The target is a DUF952 domain-containing protein from Chloroflexota.

Target sequence: MGGAGGSVFRWSISVNVIYHLVHADYWRDLDPTAPYLPADFESDGFTHCTRGLDLLIQVANTYYRDVDGEFLLLEIVESLVSAEVKYEDGFPHIYGPLNRDAIVAIHKMPRHADGCFEAPVNPIKTSSPLVAAG

Starting minibinder sequence: QAKKLSQEEYNEYRAILAEEYGYTKEDLLNDQEARIQFNFKVFDFFKKEFGIRLTPSQSQAKFNAFLEALKKQ

Structure prediction before any mutation:
């Protein structure tokens, strides 16, 4: 009966999730077989993300509260992103097309009648113990 | 009402707002969290007072220019 020990050393891969906000109308019109580029990628040169959901909500309420329509939250595993991710003043920026297999969840952003966003209600409500151990 | 401001005018307002909100030069140069939260407050001020609706990229670019000017003082 094989009792071969497992590897003593593995990459301790912490799963870093980063978040991106996109208007639902724009998302719907994209070719789902192509990598993702945000509407303003040509002018910006990168895709805006946040580390942390609370910061994403602040971005939403600061920049998008009075923009009509539904928005989507893309949940992205940073280590799966093939393009370069640079952290600039605390914000992860994706410098290139976003491979869709890095997007692990898409949530509708709940909004109050006054346009204010709140965190989406999802099956994953609590932080992963893996994230908390980091 | 939407109003256009020059970078110089943006910088002047940002300096005034830093004093009003209690952010020091050292806070803005050395504390990333302070910079993030200050920039959110500044964006809200310009939106409320002038109807200015910058994209996140445009807002960050104007703030980065302010920070560069601050470093030179």

All structures and binding outcomes here are in silico predictions, not measurements.

Does I36Y make the starting design a weaker binder in the predictions? Yes, a weaker one. The binder's I36, on helix 3, rests against the target's F91. Tyrosine keeps that contact and also reaches target L55, but binder S57 trades its hydrogen bond to target H48 for packing against target D44, and binder S59 no longer packs against target Y63. The larger ring may gain its local contact by unsettling helix 4. The starting design remains the current lead.

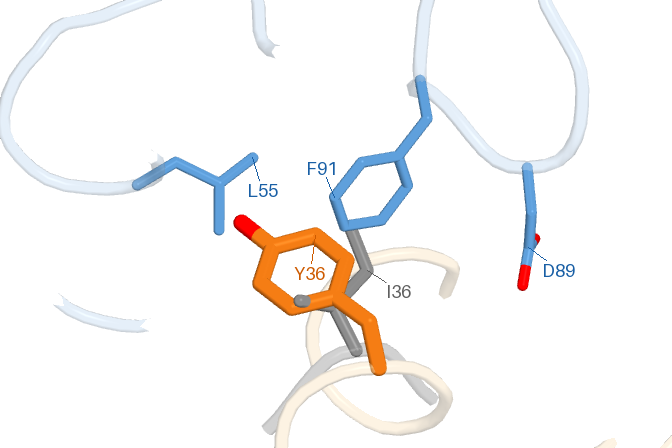
I36Y with target L55, D89 and F91, showing the old side chain in gray, the new one in orange and target residues in blue. Throughout, dashed lines are the polar contacts of just the one model drawn; a bond that most other predictions lack is treated as absent in the text.

Is the binder with Q37I predicted to be weaker or stronger? Much weaker. In the current lead, Q37 on helix 3 forms a hydrogen bond with target Q58, which an isoleucine side chain cannot make. Losing that bond is a plausible cause, though the variant has no reliable modelled placement on the target to confirm it.

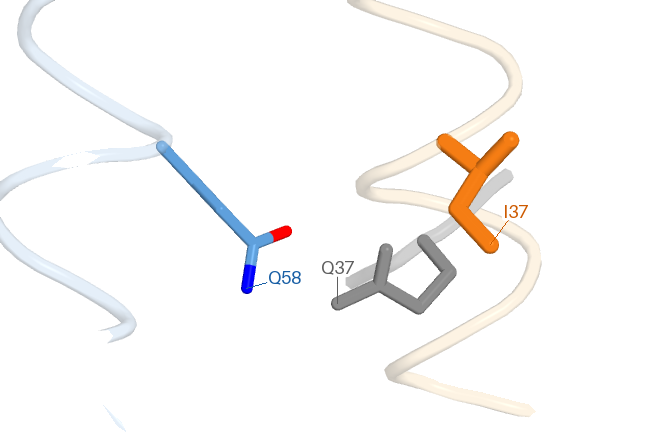
Q37I beside target Q58.

Is the F40W variant predicted to improve on the current lead? No, it is a step backward. Binder F40, on helix 3, lies across a helical patch formed by target L55, Q58, V59, T62 and Y63. Tryptophan may be too bulky for this spot, but its own contacts are uncertain.

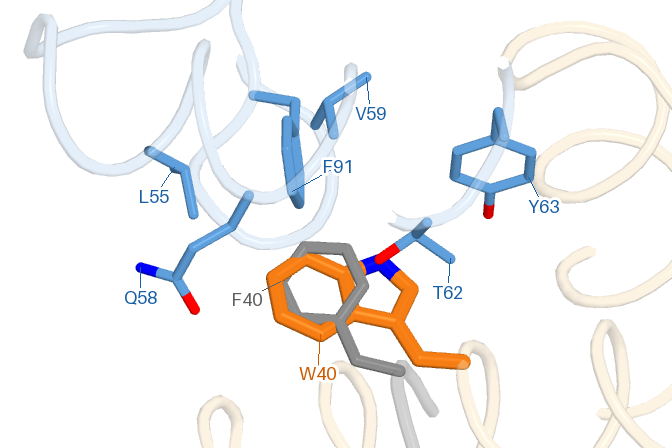
F40W among target L55, Q58, V59, T62, Y63 and F91.

What affinity change is expected for F43W/P56T? A decrease. Binder F43 on helix 3 touches target T62 and Y63, while binder P56 on helix 4 meets target Y63 and Y64. Both substitutions could therefore disturb the fit around Y63. They arrive together and the resulting complex is uncertain, so neither can be singled out.

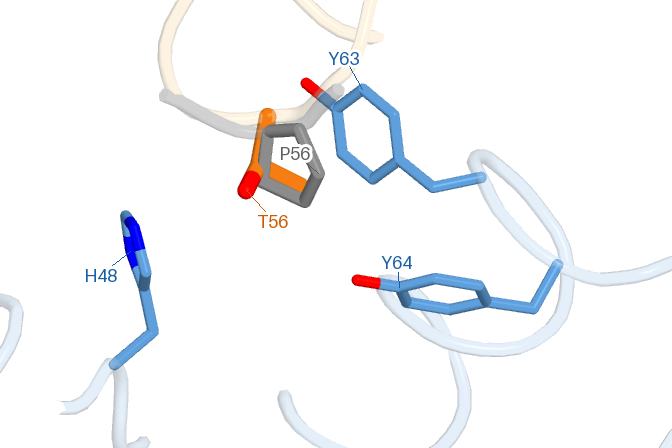
P56T with target H48, Y63 and Y64.

Does F40E weaken predicted binding? No, it is about equivalent, and the current lead stays. Of the patch that phenylalanine covered, glutamate touches only target T62. Binder Q32 gives up its packing against target D89 and G90, and its hydrogen bond moves from the backbone of G90 to that of D89. Meanwhile, binder R35 settles against target D89 and binder T55 gains a hydrogen bond to target D40. These gains may offset the losses, which suggests that the ring at binder position 40 is not indispensable.

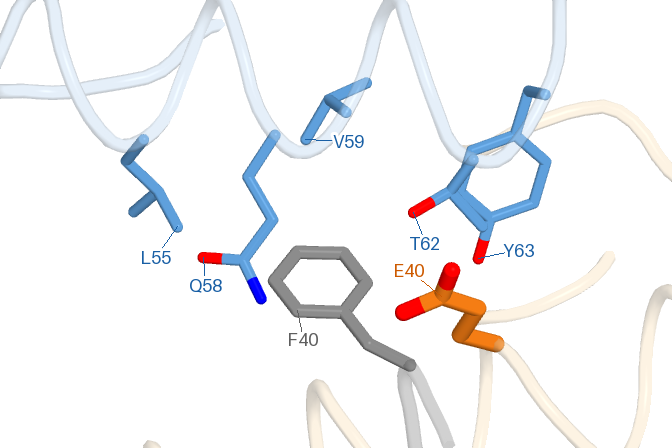
F40E with target L55, Q58, V59, T62 and Y63.

Weaker or stronger: what is the prediction for K47Y? Weaker. Binder K47, on helix 3, forms a salt bridge with D66 in a target loop. Tyrosine removes the positive charge that suits this acidic partner. That may account for the decline, although the variant cannot be placed on the target with confidence.

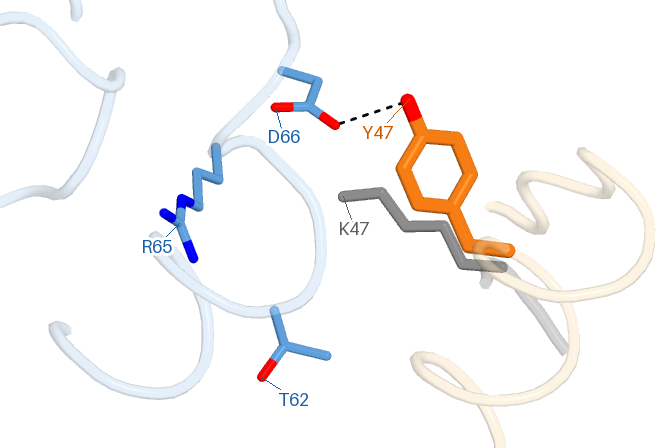
K47Y near target T62, R65 and D66.

Would Q32H be a predicted improvement on the current lead? No, a setback. Binder Q32, on helix 3, nestles against the target loop at D89 and G90 and hydrogen-bonds to the G90 backbone. A rigid histidine ring may not reproduce the geometry of the flexible glutamine, but the modelled complex is too uncertain to show this.

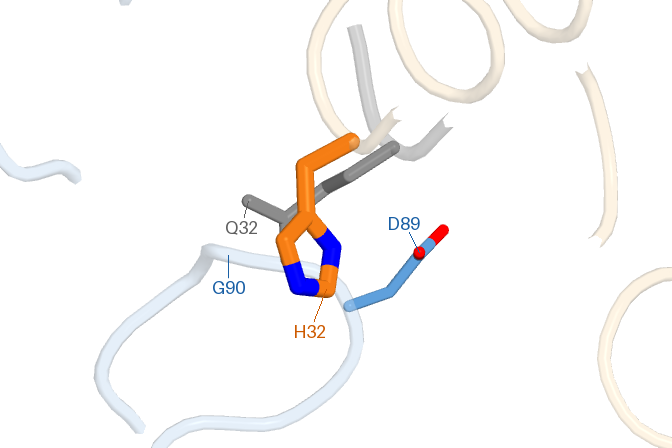
Q32H beside target D89 and G90.

How is affinity expected to change with F40Y/P56Y? It falls sharply. One substitution adds a hydroxyl to the ring facing the target's helical patch. The other replaces a compact proline with a large aromatic side chain next to target Y63 and Y64. Crowding is a reasonable guess, but no dependable binding arrangement emerges, and the two effects cannot be separated.

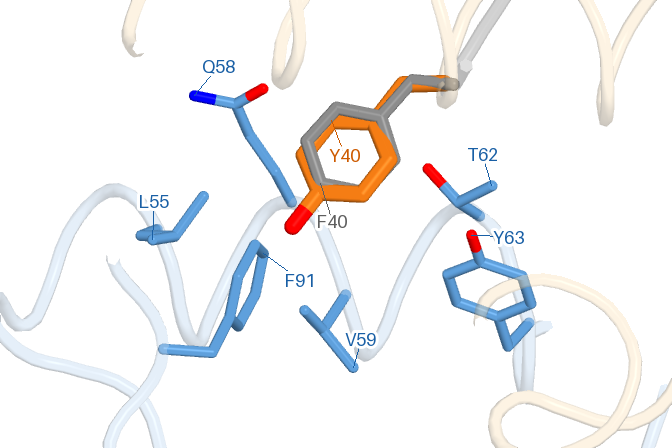
F40Y among target L55, Q58, V59, T62, Y63 and F91.

Does Q32S/F40H make for a weaker binder in the model? Yes, it does. The short serine only grazes target D89, where glutamine engaged both D89 and G90, and histidine retains only target T62 from the helical patch. The binder also shifts, losing the hydrogen bonds from its Q37 to target Q58 and from its S57 to target D44. The cost seems to spread beyond the substituted sites, and either substitution could contribute.

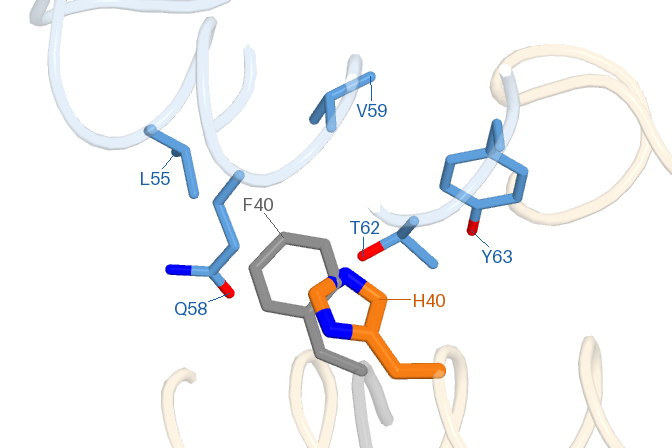
F40H with target L55, Q58, V59, T62 and Y63.

Is modelled binding weaker or stronger with T55F/P56L? Far weaker. Binder T55 sits in the loop before helix 4 and only brushes target Y63, while the neighboring P56 fits against target Y63 and Y64. With larger hydrophobic side chains at both positions, no trustworthy complex is obtained. The added bulk or the loss of proline's backbone constraint could be responsible.

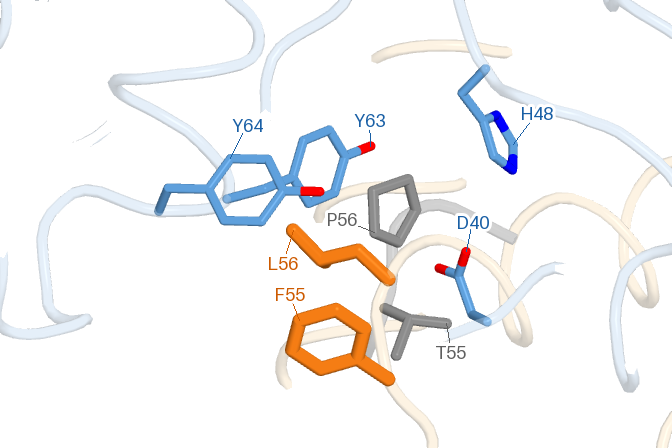
T55F/P56L with target D40, H48, Y63 and Y64.

Is F40Y/L54P predicted to outdo the current lead? No, it does worse. Binder L54 is a loop residue with only marginal contact to target Y63, but proline could reshape that loop. Tyrosine at binder position 40 may also fit the helical patch less well than phenylalanine. The new contacts are unresolved, and F40Y has appeared only with other substitutions, so its share is unknown.

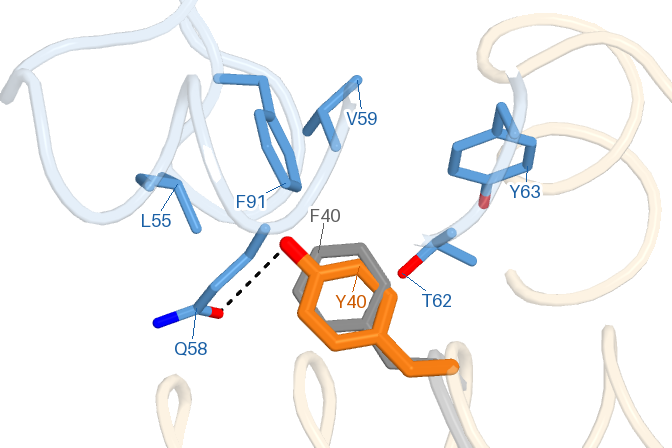
F40Y shown with target L55, Q58, V59, T62, Y63 and F91.

What is the expected affinity change for R14Y? A large increase, and this variant becomes the current lead. Position 14 lies on binder helix 1, where neither arginine nor tyrosine makes lasting contact with the target. Elsewhere, binder Q60 comes to rest against target D89, and binder R35 loses its salt bridge to that residue. These contacts do not explain so large a gain. An indirect effect on how the binder's helices sit together is one possibility.

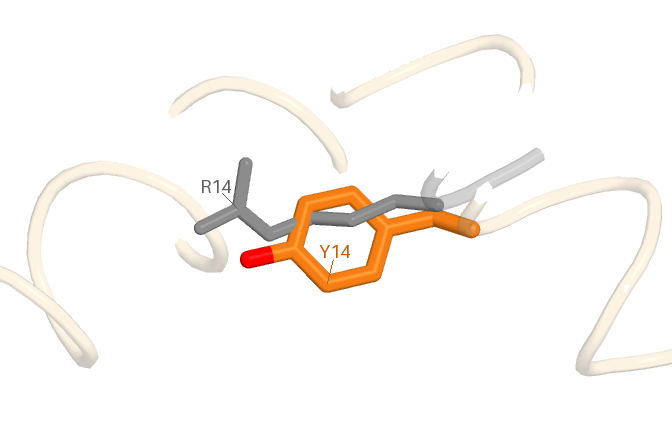
R14Y, with no target residue close enough to be drawn.

Does adding V42A/F43H weaken predicted binding? It strengthens it, in fact, and both substitutions join R14Y in the current lead. Both lie on helix 3. Position 42 has no consistent target contact before or after, and H43 keeps the contacts that phenylalanine made with target T62 and Y63. Binder K47 gains a hydrogen bond to the backbone of target T62, and target H48 gains contact with binder P56 while losing its hydrogen bond to binder S57. The smaller side chains may let the helix settle more favorably, but neither can take the credit alone.

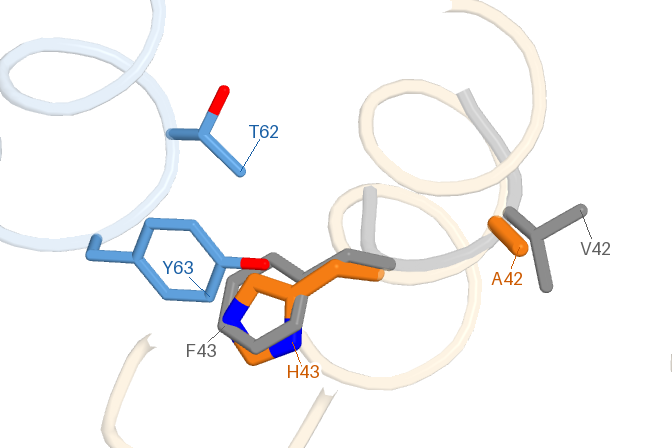
V42A/F43H with target T62 and Y63.

Weaker or stronger: how is the S57V variant expected to bind? Stronger, so S57V is carried forward too. Serine at this helix 4 position hydrogen-bonds to target D44. Valine gives up that bond and fits against target D44, F46 and H48, while binder P56 loses its contact with H48. A compact nonpolar side chain appears to suit the rings of F46 and H48 well enough to outweigh the lost bond.

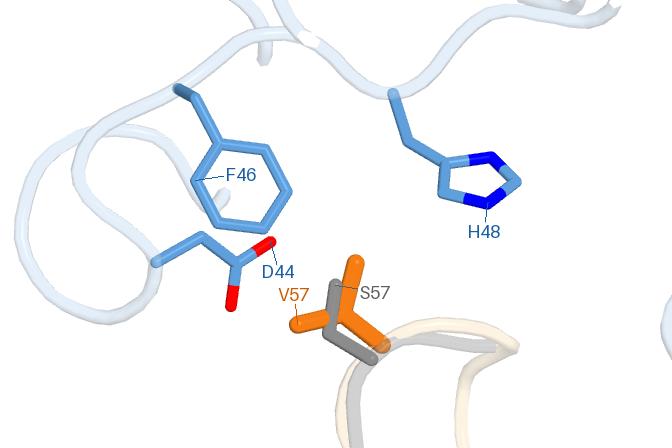
S57V with target D44, F46 and H48.

Is V57M predicted to be an improvement on the current lead? No, a step back. Methionine still reaches target D44 and F46 but misses H48. Being hydrophobic is apparently not enough here: the short, branched valine probably matches this surface better than a long, flexible chain. Valine stays.

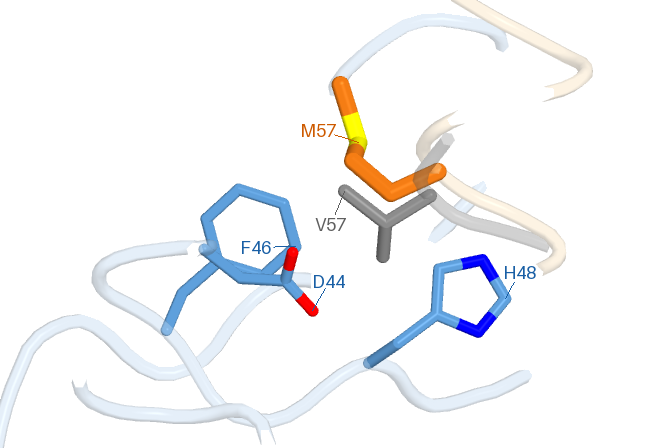
V57M with target D44, F46 and H48.

What change in affinity is expected from R53H? None to speak of, so the current lead keeps R53. This binder loop residue forms a salt bridge with target D66. Histidine replaces it with a hydrogen bond to the same partner, and binder P56 gains contact with target V59. A polar link to D66 may be sufficient at this position, even without a full positive charge.

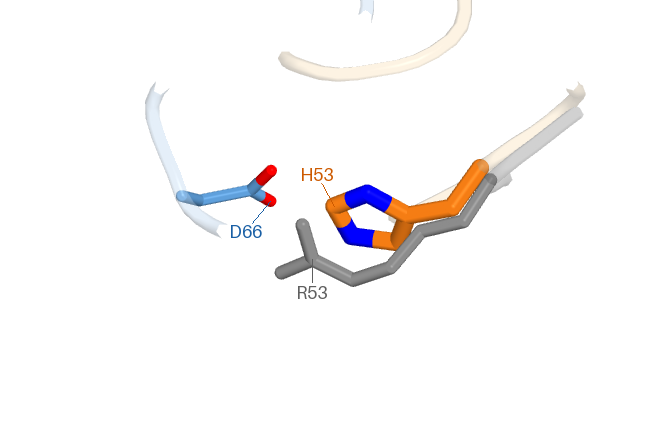
R53H beside target D66.

Does Q60H lower the binder's predicted affinity? Yes, and it is not kept. Glutamine at this helix 4 position lies against target D89, whereas histidine contacts target F91 instead. Binder P56 also regains contact with target H48. The new contacts seem not to make up for leaving D89, whose polar surroundings may better suit a flexible amide.

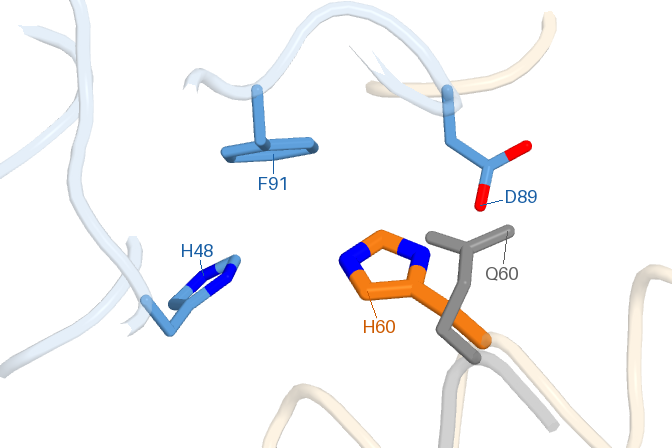
Q60H with target H48, D89 and F91.

Is computed binding weaker or stronger with Q37K/P56V? Weaker, so the current lead is unchanged. Valine keeps proline's contacts with target Y63 and Y64, adds target H48 and V59, and makes a backbone hydrogen bond with Y64. Binder R35 also recovers its salt bridge to target D89. Lysine, however, loses the hydrogen bond to target Q58 and finds no stable partner. Packing is lost between binder Q32 and target G90 and between binder Q60 and target D89, as is the hydrogen bond from binder N64 to D89. Losing the Q58 bond would fit the result for Q37I, but P56V is not tested alone and could help or harm.

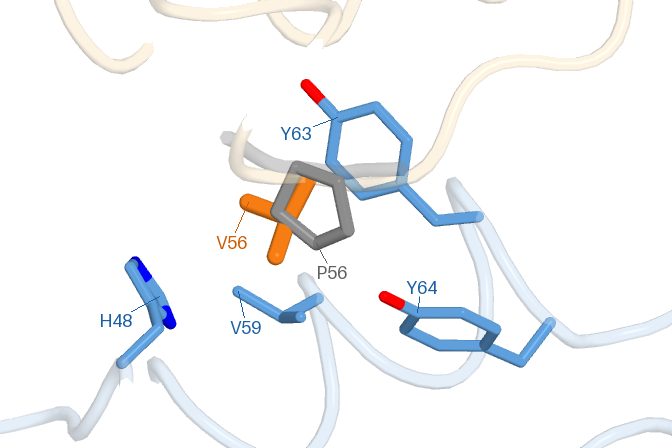
P56V with target H48, V59, Y63 and Y64.

The best design overall carries R14Y/V42A/F43H/S57V. It is predicted to bind far better than the starting design, and its interface is modelled with confidence.

Final sequence: QAKKLSQEEYNEYYAILAEEYGYTKEDLLNDQEARIQFNFKAHDFFKKEFGIRLTPVQSQAKFNAFLEALKKQ

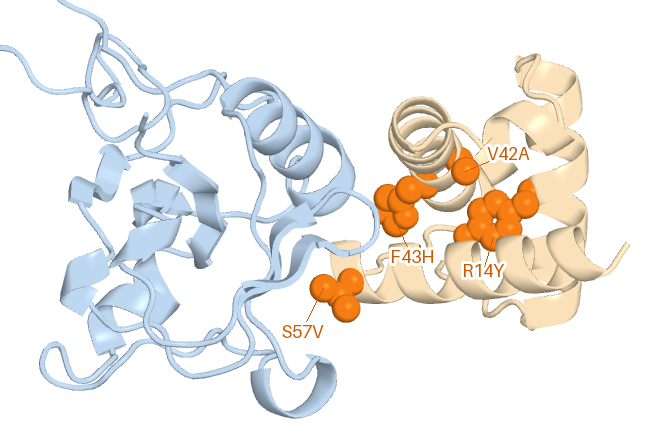
The whole final complex, with the target in pale blue, the binder in pale orange and the side chains that differ from the start as orange spheres.

The predictions favor a binder that meets this target mainly through helices 3 and 4. On helix 3, they favor glutamine at position 37 to hydrogen-bond with target Q58, glutamine at 32 to reach the backbone of target G90, and isoleucine over tyrosine at 36, against target F91. Binder F40 covers the helical patch around target T62 and Y63, although glutamate does about as well in the starting design. Beside it, H43 is favored when paired with A42, and lysine is preferred to tyrosine at 47. In the following loop, either arginine or histidine at 53 gives target D66 a polar partner.

On helix 4, the favored design keeps P56 against target Y63 and Y64 and places a compact, branched valine at 57 against target D44, F46 and H48. Binder S59 hydrogen-bonds to target Y63, while binder Q60 and N64 engage target D89. Away from the interface, tyrosine at binder position 14 brings a large predicted gain, so positions without direct contact deserve attention too.

The predictions discourage removing the glutamines at binder positions 32, 37 and 60, introducing larger rings at 36 or 40, and lengthening 57 to methionine. Every variant that replaces P56 also fares worse, though always alongside another substitution. Extra contacts at one position are a poor guide when established ones are lost elsewhere.